Engineer: An exposed tyrosine, next to a histidine on one loop, marks this site on a Bacillales protein-tyrosine-phosphatase. The binder is an 87-residue minibinder.

Target: MKQVLFVCLGNICRSPMAEAVMRDLIAKRGLTDKITVDSAGTSNYHIGEPPHKGTTAKLQEYGIMTTGMLARQLCTSDLDSFDYIVCMDESNVKNTIEMLRAEADAKVFRFLDLTTHKKDVPDPWYTGDFQETYDLCVEGCEALLKKIEADL

Starting design: QSLLEALIEKLGADGLKEKLEKMEEEAKKYGKKFPVDVKNQSLEEIVEYLRKNDPEEYQKDKKKVDRMNEDDVEMALRHMLFPGNYQ

Co-folded model of the target and the binder:
């Protein structure tokens, strides 16, 4: 069983989007017995809150539900529990490494580095563009799945 | 004690200003207008703006503020700077 954790700042916009897209992709590929997915934030500010309305509404347009998803903060046990710790931007990478004491651990990396973009997932909290977030999450999750399948 | 007052105690005047400067740079990266001018306004003017948007629901538990990491502080400040982004 391979375990995937998506990480952003607040765990309400980007990482829940990526989690939901990845979970949907895993189910559609018949891989639910091989891969699990979760998400977390580097901040505790929104703990216990559902995803942002923009994330939920965007996912609903594609028939993807967020039922039962609640924000949580990274904890030190996440380093051992997850095989892939996939961060939405470079700040998330840095802070995750610090919080988990994960220096020189290749399992912590930036999401879109798996793609030709080699950039951050822009924060829709600033941009207001949840379609962009969704599109990048689809592309990133397809690339991530290929990486995970090579490791199965 | 308000959330803002507890944050100022935690960071100090210089720490707050430094954090706001970094957030102003990030907002500019995405073309978002920052609601204060960190370089040209006094700290008192900036604090007055933040106080108007200090959310009562994110309570002023000093122990919680003392435990905040840099990202927790940023999230708290985001709510004061851009209160409409979560509405």

Analyst: That is target Y45, which binder helix 5 lies against. Every structure and binding effect here is predicted, and none is measured. Each variant is compared with the working design, the best so far.

Engineer: Take binder replacements E26P, D72N and A76K. E26 touches target Y126, D72 hydrogen-bonds to target S43 and N44, and A76 rests on Y45.

Analyst: The variant scores below the start, with no reliable placement on the target. Proline may disrupt helix 2, or lysine may crowd Y45.

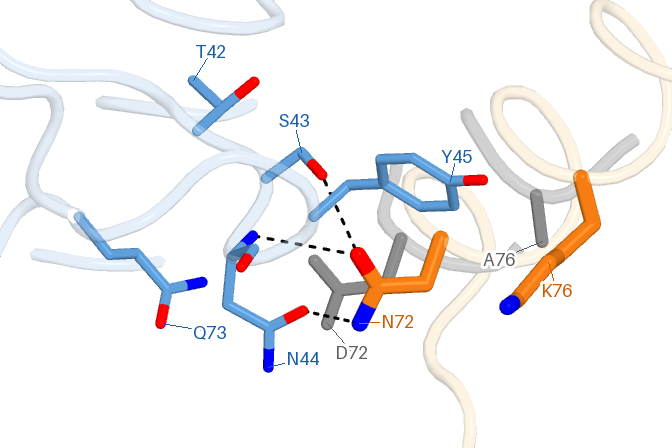
D72N and A76K near target S43, N44 and Y45, with old side chains gray, new ones orange and target residues blue. These views use one predicted model apiece and draw its polar contacts as dashes; the text counts only contacts that most of the models share.

Engineer: What about M75W, A76M and H79L? All three positions touch target Y45; M75 also meets target L9 and H46, and H79 hydrogen-bonds to H46.

Analyst: That scores below the start too, and its docking is uncertain. The added bulk may not fit, and leucine cannot supply the hydrogen bond.

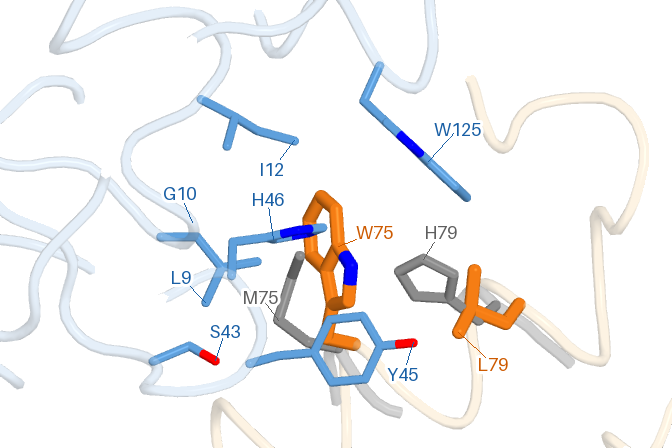
M75W and H79L with target L9, Y45 and H46.

Engineer: And M23I, N69L and R78K? M23 grazes target Y126, N69 hydrogen-bonds to the target T42 backbone, and R78 forms a salt bridge with target D123 while lying against target W125 and Y126.

Analyst: It scores far below, without a dependable pose. Lysine keeps the charge but lacks arginine's flat guanidinium group, and leucine lacks asparagine's amide. Either could matter.

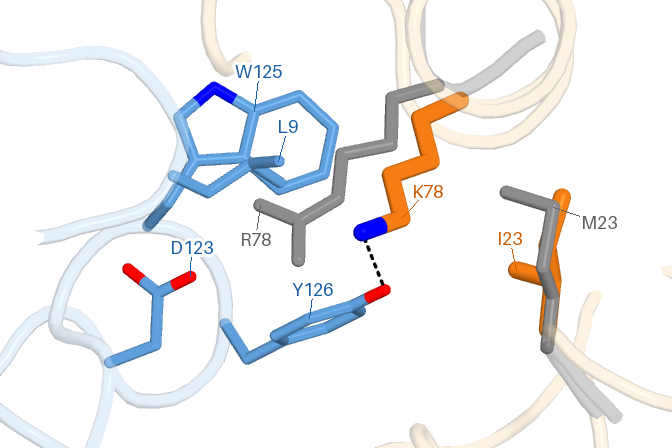
R78K and M23I with target D123, W125 and Y126.

Engineer: Consider Q59K, D72S and H79E. Q59 has no lasting target contact, D72 bonds to target S43 and N44, and H79 meets target Y45 and H46.

Analyst: This scores far above the start and becomes the working design. S72 keeps hydrogen bonds to N44, E79 rests on Y45, and binder K64 now engages N44, while K59 stays free. Small serine may let the binder settle closer, but no replacement is isolated.

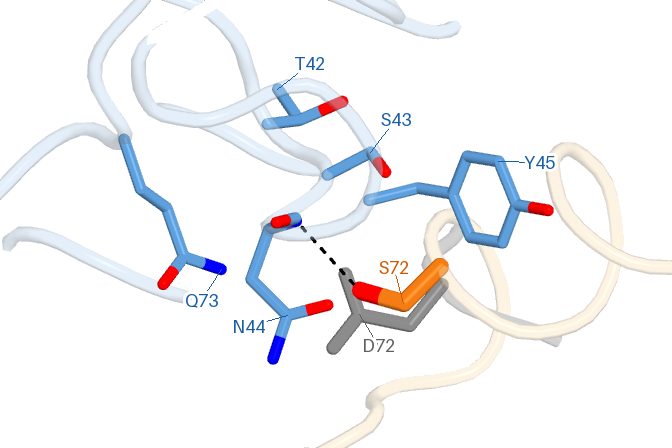
D72S beside target S43, N44 and Y45.

Engineer: How do K64L, R67Q and R78N fare? K64 packs and bonds at target N44 and Y45, R67 brushes N44, and R78 pairs with target D123.

Analyst: They score far below the working design. L64 retains only a backbone bond to N44. N78 hydrogen-bonds to target Y126, but the salt bridge is gone, a plausible cost.

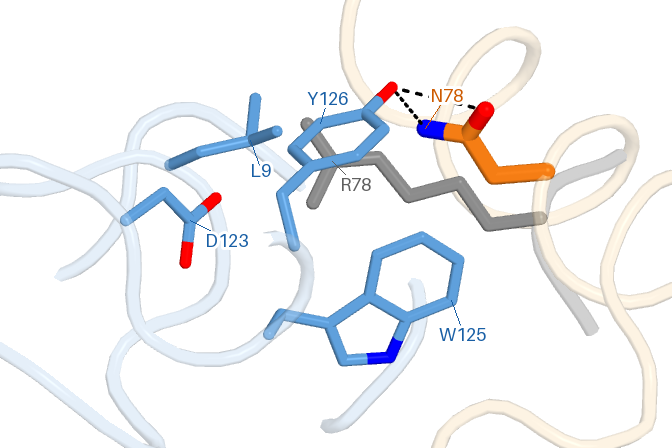
R78N with target D123, W125 and Y126.

Engineer: Suppose A6L, K64R and R67K. A6 makes no regular target contact, K64 engages target N44 and Y45, and R67 skims N44.

Analyst: The variant scores about level, so the working design stays. R64 still bonds to the Y45 backbone and K67 still skims N44. These charge-preserving swaps seem tolerated.

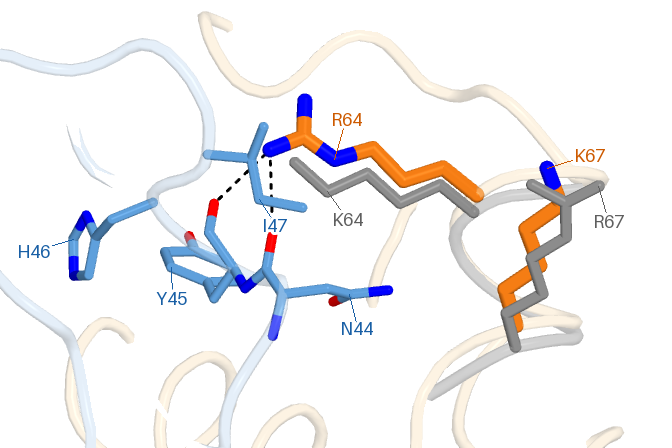
K64R and R67K near target N44 and Y45.

Engineer: What of E26V, K32E and S72F? E26 and K32 lie against target Y126, and S72 hydrogen-bonds to target N44.

Analyst: Together they score below the working design. V26 keeps its contact, but E32 hardly reaches Y126. F72 covers N44 and target Y45 without serine's bonds to N44, and binder Y58, K64 and M68 lose contacts there, suggesting crowding.

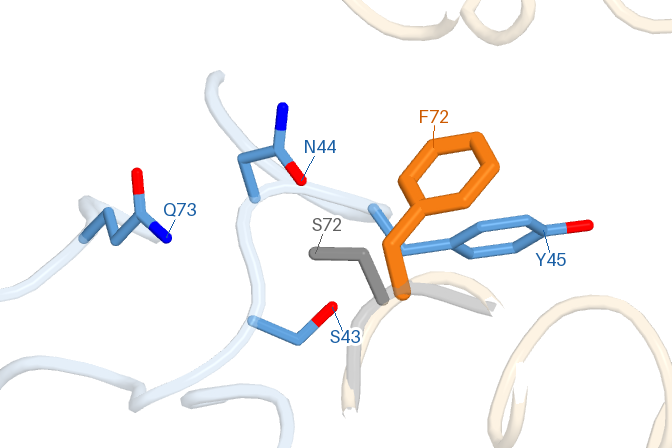
S72F with target S43, N44 and Y45.

Engineer: Now N69D, R78K and Y86L. N69 bonds to the target T42 backbone, R78 pairs with target D123, and Y86 touches target I12 and W125, hydrogen-bonding to the latter.

Analyst: This scores far below, and no trustworthy complex emerges. R78K again accompanies a replacement at binder position 69, so their effects cannot be separated.

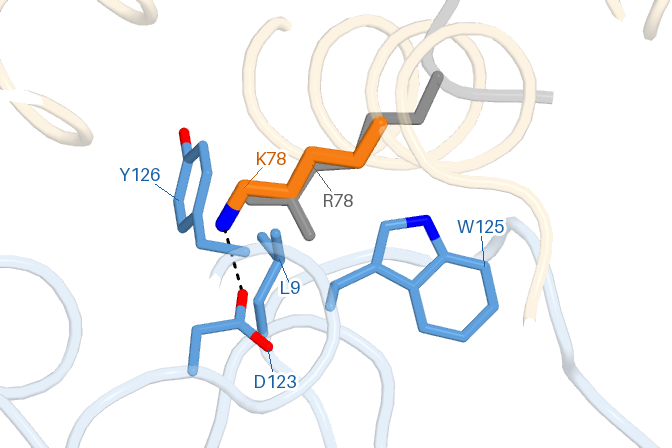
R78K near target D123, W125 and Y126.

Engineer: And N69H, M75Y and E79D? N69 bonds to target T42, M75 sits among target L9, G10, Y45 and H46, and E79 leans on Y45.

Analyst: The combination scores far below. Y75 bonds to the G10 backbone and D79 to Y45, but H69 loses the T42 bond and binder K64 loses bonds to target N44 and Y45. The larger ring at position 75 may shift the binder.

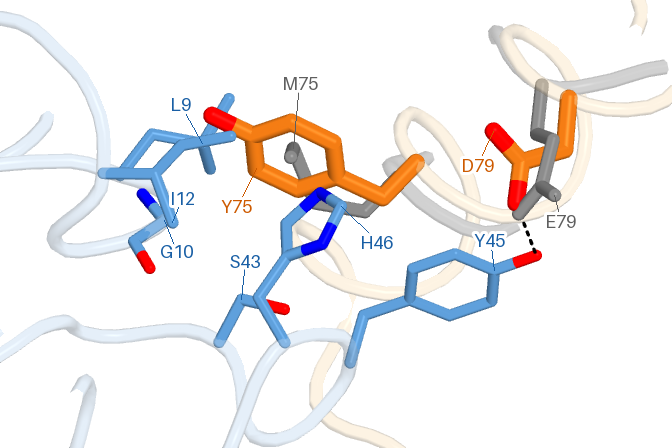
M75Y and E79D with target L9, G10, Y45 and H46.

Engineer: What happens with L3I and D71N? L3 grazes target Y45. D71 nestles against target L9, T42 and S43, hydrogen-bonding to T42 and target N95.

Analyst: The pair scores far below. I3 loses touch, and N71 keeps the N95 bond but not the one to T42. That polar spot probably prefers a carboxylate, though L3I may contribute.

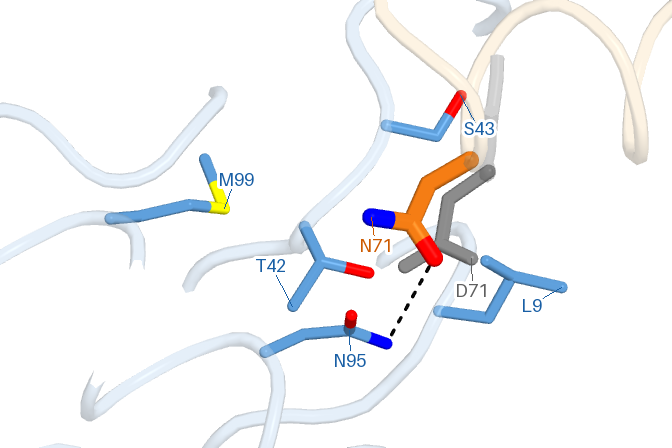
D71N with target T42, S43 and N95.

Engineer: Take S72N and F82H. S72 bonds to target N44, and F82 rests on target W125.

Analyst: Their variant scores far below. N72 adds a bond to target S43 and H82 still meets W125, but binder Y58 and K64 lose contacts with target Y45 and N44, respectively. Asparagine may gain locally while displacing its neighbors.

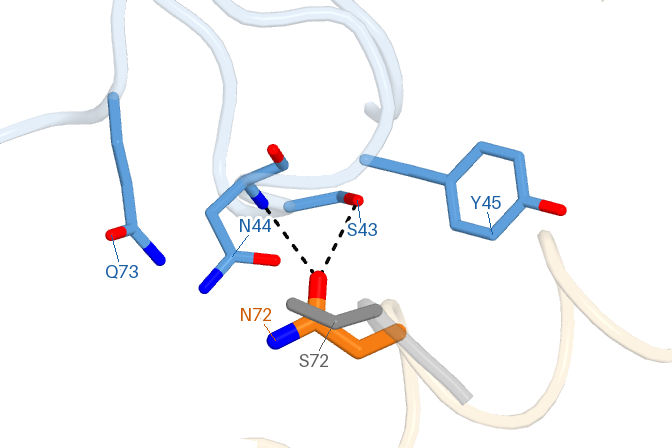
S72N beside target S43, N44 and Y45.

Engineer: What about D71L and S72Q? D71 bonds to target T42 and N95, and S72 to target N44.

Analyst: That scores far below, with the binder's position unresolved. Leucine cannot make aspartate's hydrogen bonds, and glutamine may be too long for serine's space.

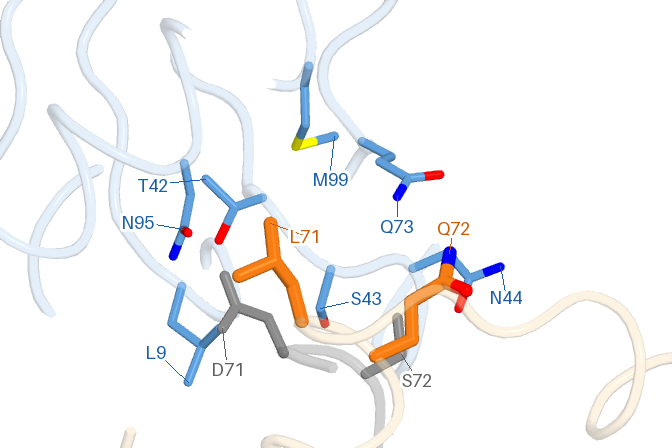
D71L and S72Q with target T42, N44 and N95.

Engineer: Consider R78Q, E79M and Y86L. R78 pairs with target D123, E79 touches target Y45, and Y86 meets target I12 and W125.

Analyst: It scores below the working design. M79 spreads across Y45, W125 and target H46, but Q78 lacks the salt bridge and L86 only brushes target H52. Those losses likely outweigh the added packing.

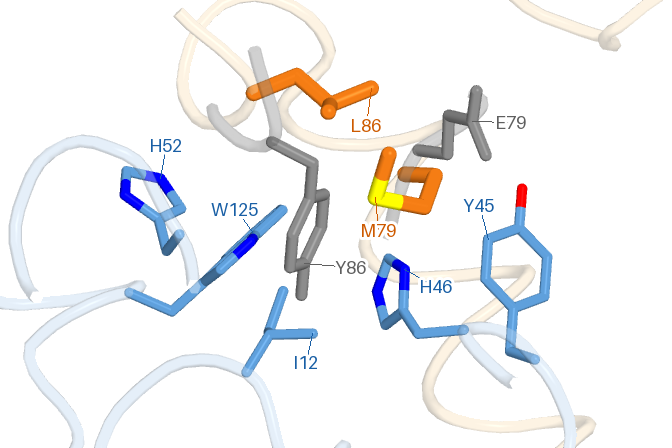
Y86L and E79M with target I12, Y45, H46 and W125.

Engineer: And M23I, K64F and G84D? M23 skims target Y126, K64 packs and bonds at target N44 and Y45, and G84 has no stable target contact.

Analyst: This scores far above, and all three carry forward. F64 lies against N44 and Y45 without lysine's hydrogen bonds, and binder E79 gains a bond to target H46. Aromatic packing on Y45 is a plausible reason, since I23 and D84 add no direct contact, though they could affect the fold.

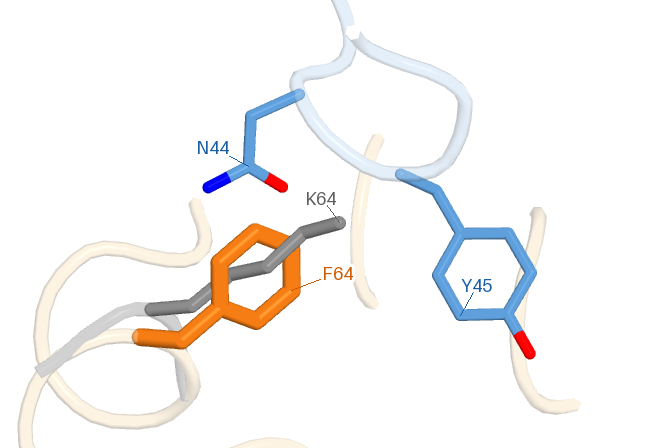
K64F against target N44 and Y45.

Engineer: How about L4I and Y58A? L4 makes no persistent target contact, and Y58 now only grazes target Y45 and E49.

Analyst: The variant scores above the working design and replaces it. Neither new side chain holds the target, but binder K59 now packs against Y45, bonds to its backbone and forms a salt bridge with E49. Removing the tyrosine ring may make room for that lysine.

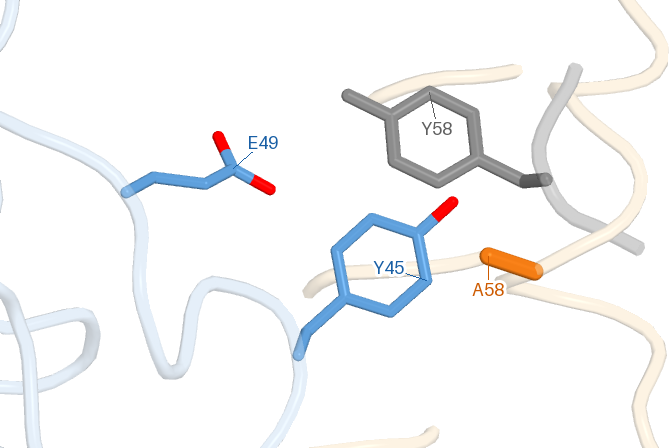
Y58A near target Y45 and E49.

Engineer: Suppose L3V and R78Y. L3 brushes target Y45, and R78 pairs with target D123 and touches target W125.

Analyst: They score far below. V3 loses contact. Y78 packs against W125 and target Y126, bonding to the latter, but the salt bridge disappears and binder Y30 loses contacts with target P122 and D123. Aromatic contact apparently cannot replace the charge pair.

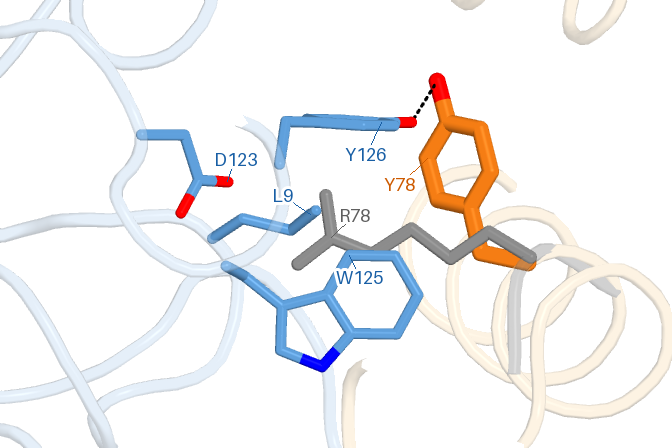
R78Y with target D123, W125 and Y126.

Engineer: What of F64R, A76M and R78N? F64 covers target N44 and Y45, A76 touches Y45, and R78 pairs with target D123.

Analyst: This also scores far below. R64 and M76 both meet Y45, but binder K59 loses it. N78 again trades the salt bridge for a bond to target Y126, probably part of the cost.

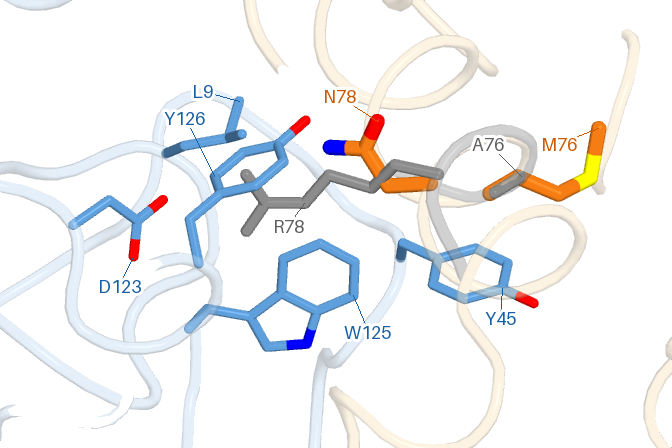
R78N and A76M with target Y45, D123 and Y126.

Engineer: Which design is best overall?

Analyst: The one carrying L4I, M23I, Y58A, Q59K, K64F, D72S, H79E and G84D. It scores far above the start, with a confidently predicted interface.

Final design: QSLIEALIEKLGADGLKEKLEKIEEEAKKYGKKFPVDVKNQSLEEIVEYLRKNDPEEAKKDKKFVDRMNEDSVEMALREMLFPDNYQ

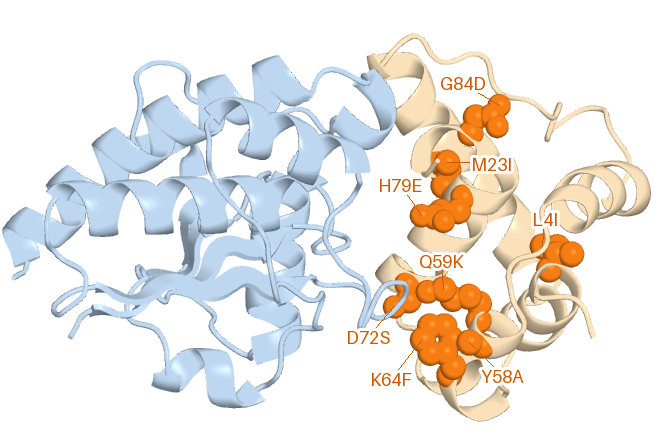
The final complex, with target pale blue, binder pale orange and side chains differing from the start as orange spheres.

Engineer: So what does this target want from a binder?

Analyst: The predictions favor surrounding target Y45 with an aromatic ring at binder position 64, flexible methionine at 75, small alanine at 76 and glutamate at 79, which also bonds to target H46. A small residue at 58 seems to let lysine 59 reach target E49.

They also favor specific polar partners: asparagine 69 for the target T42 backbone, aspartate 71 for T42 and target N95, serine 72 for target N44, and arginine 78 for target D123. Binder Y30 and F82 cover target Y126, while binder Y86 meets target I12 and H46.

Since replacements always come in groups, individual preferences remain inferences. On that basis, avoid enlarging binder positions 72, 75 and 76, replacing N69, D71 or R78 even conservatively, or adding a hydrogen bond at the expense of neighboring contacts.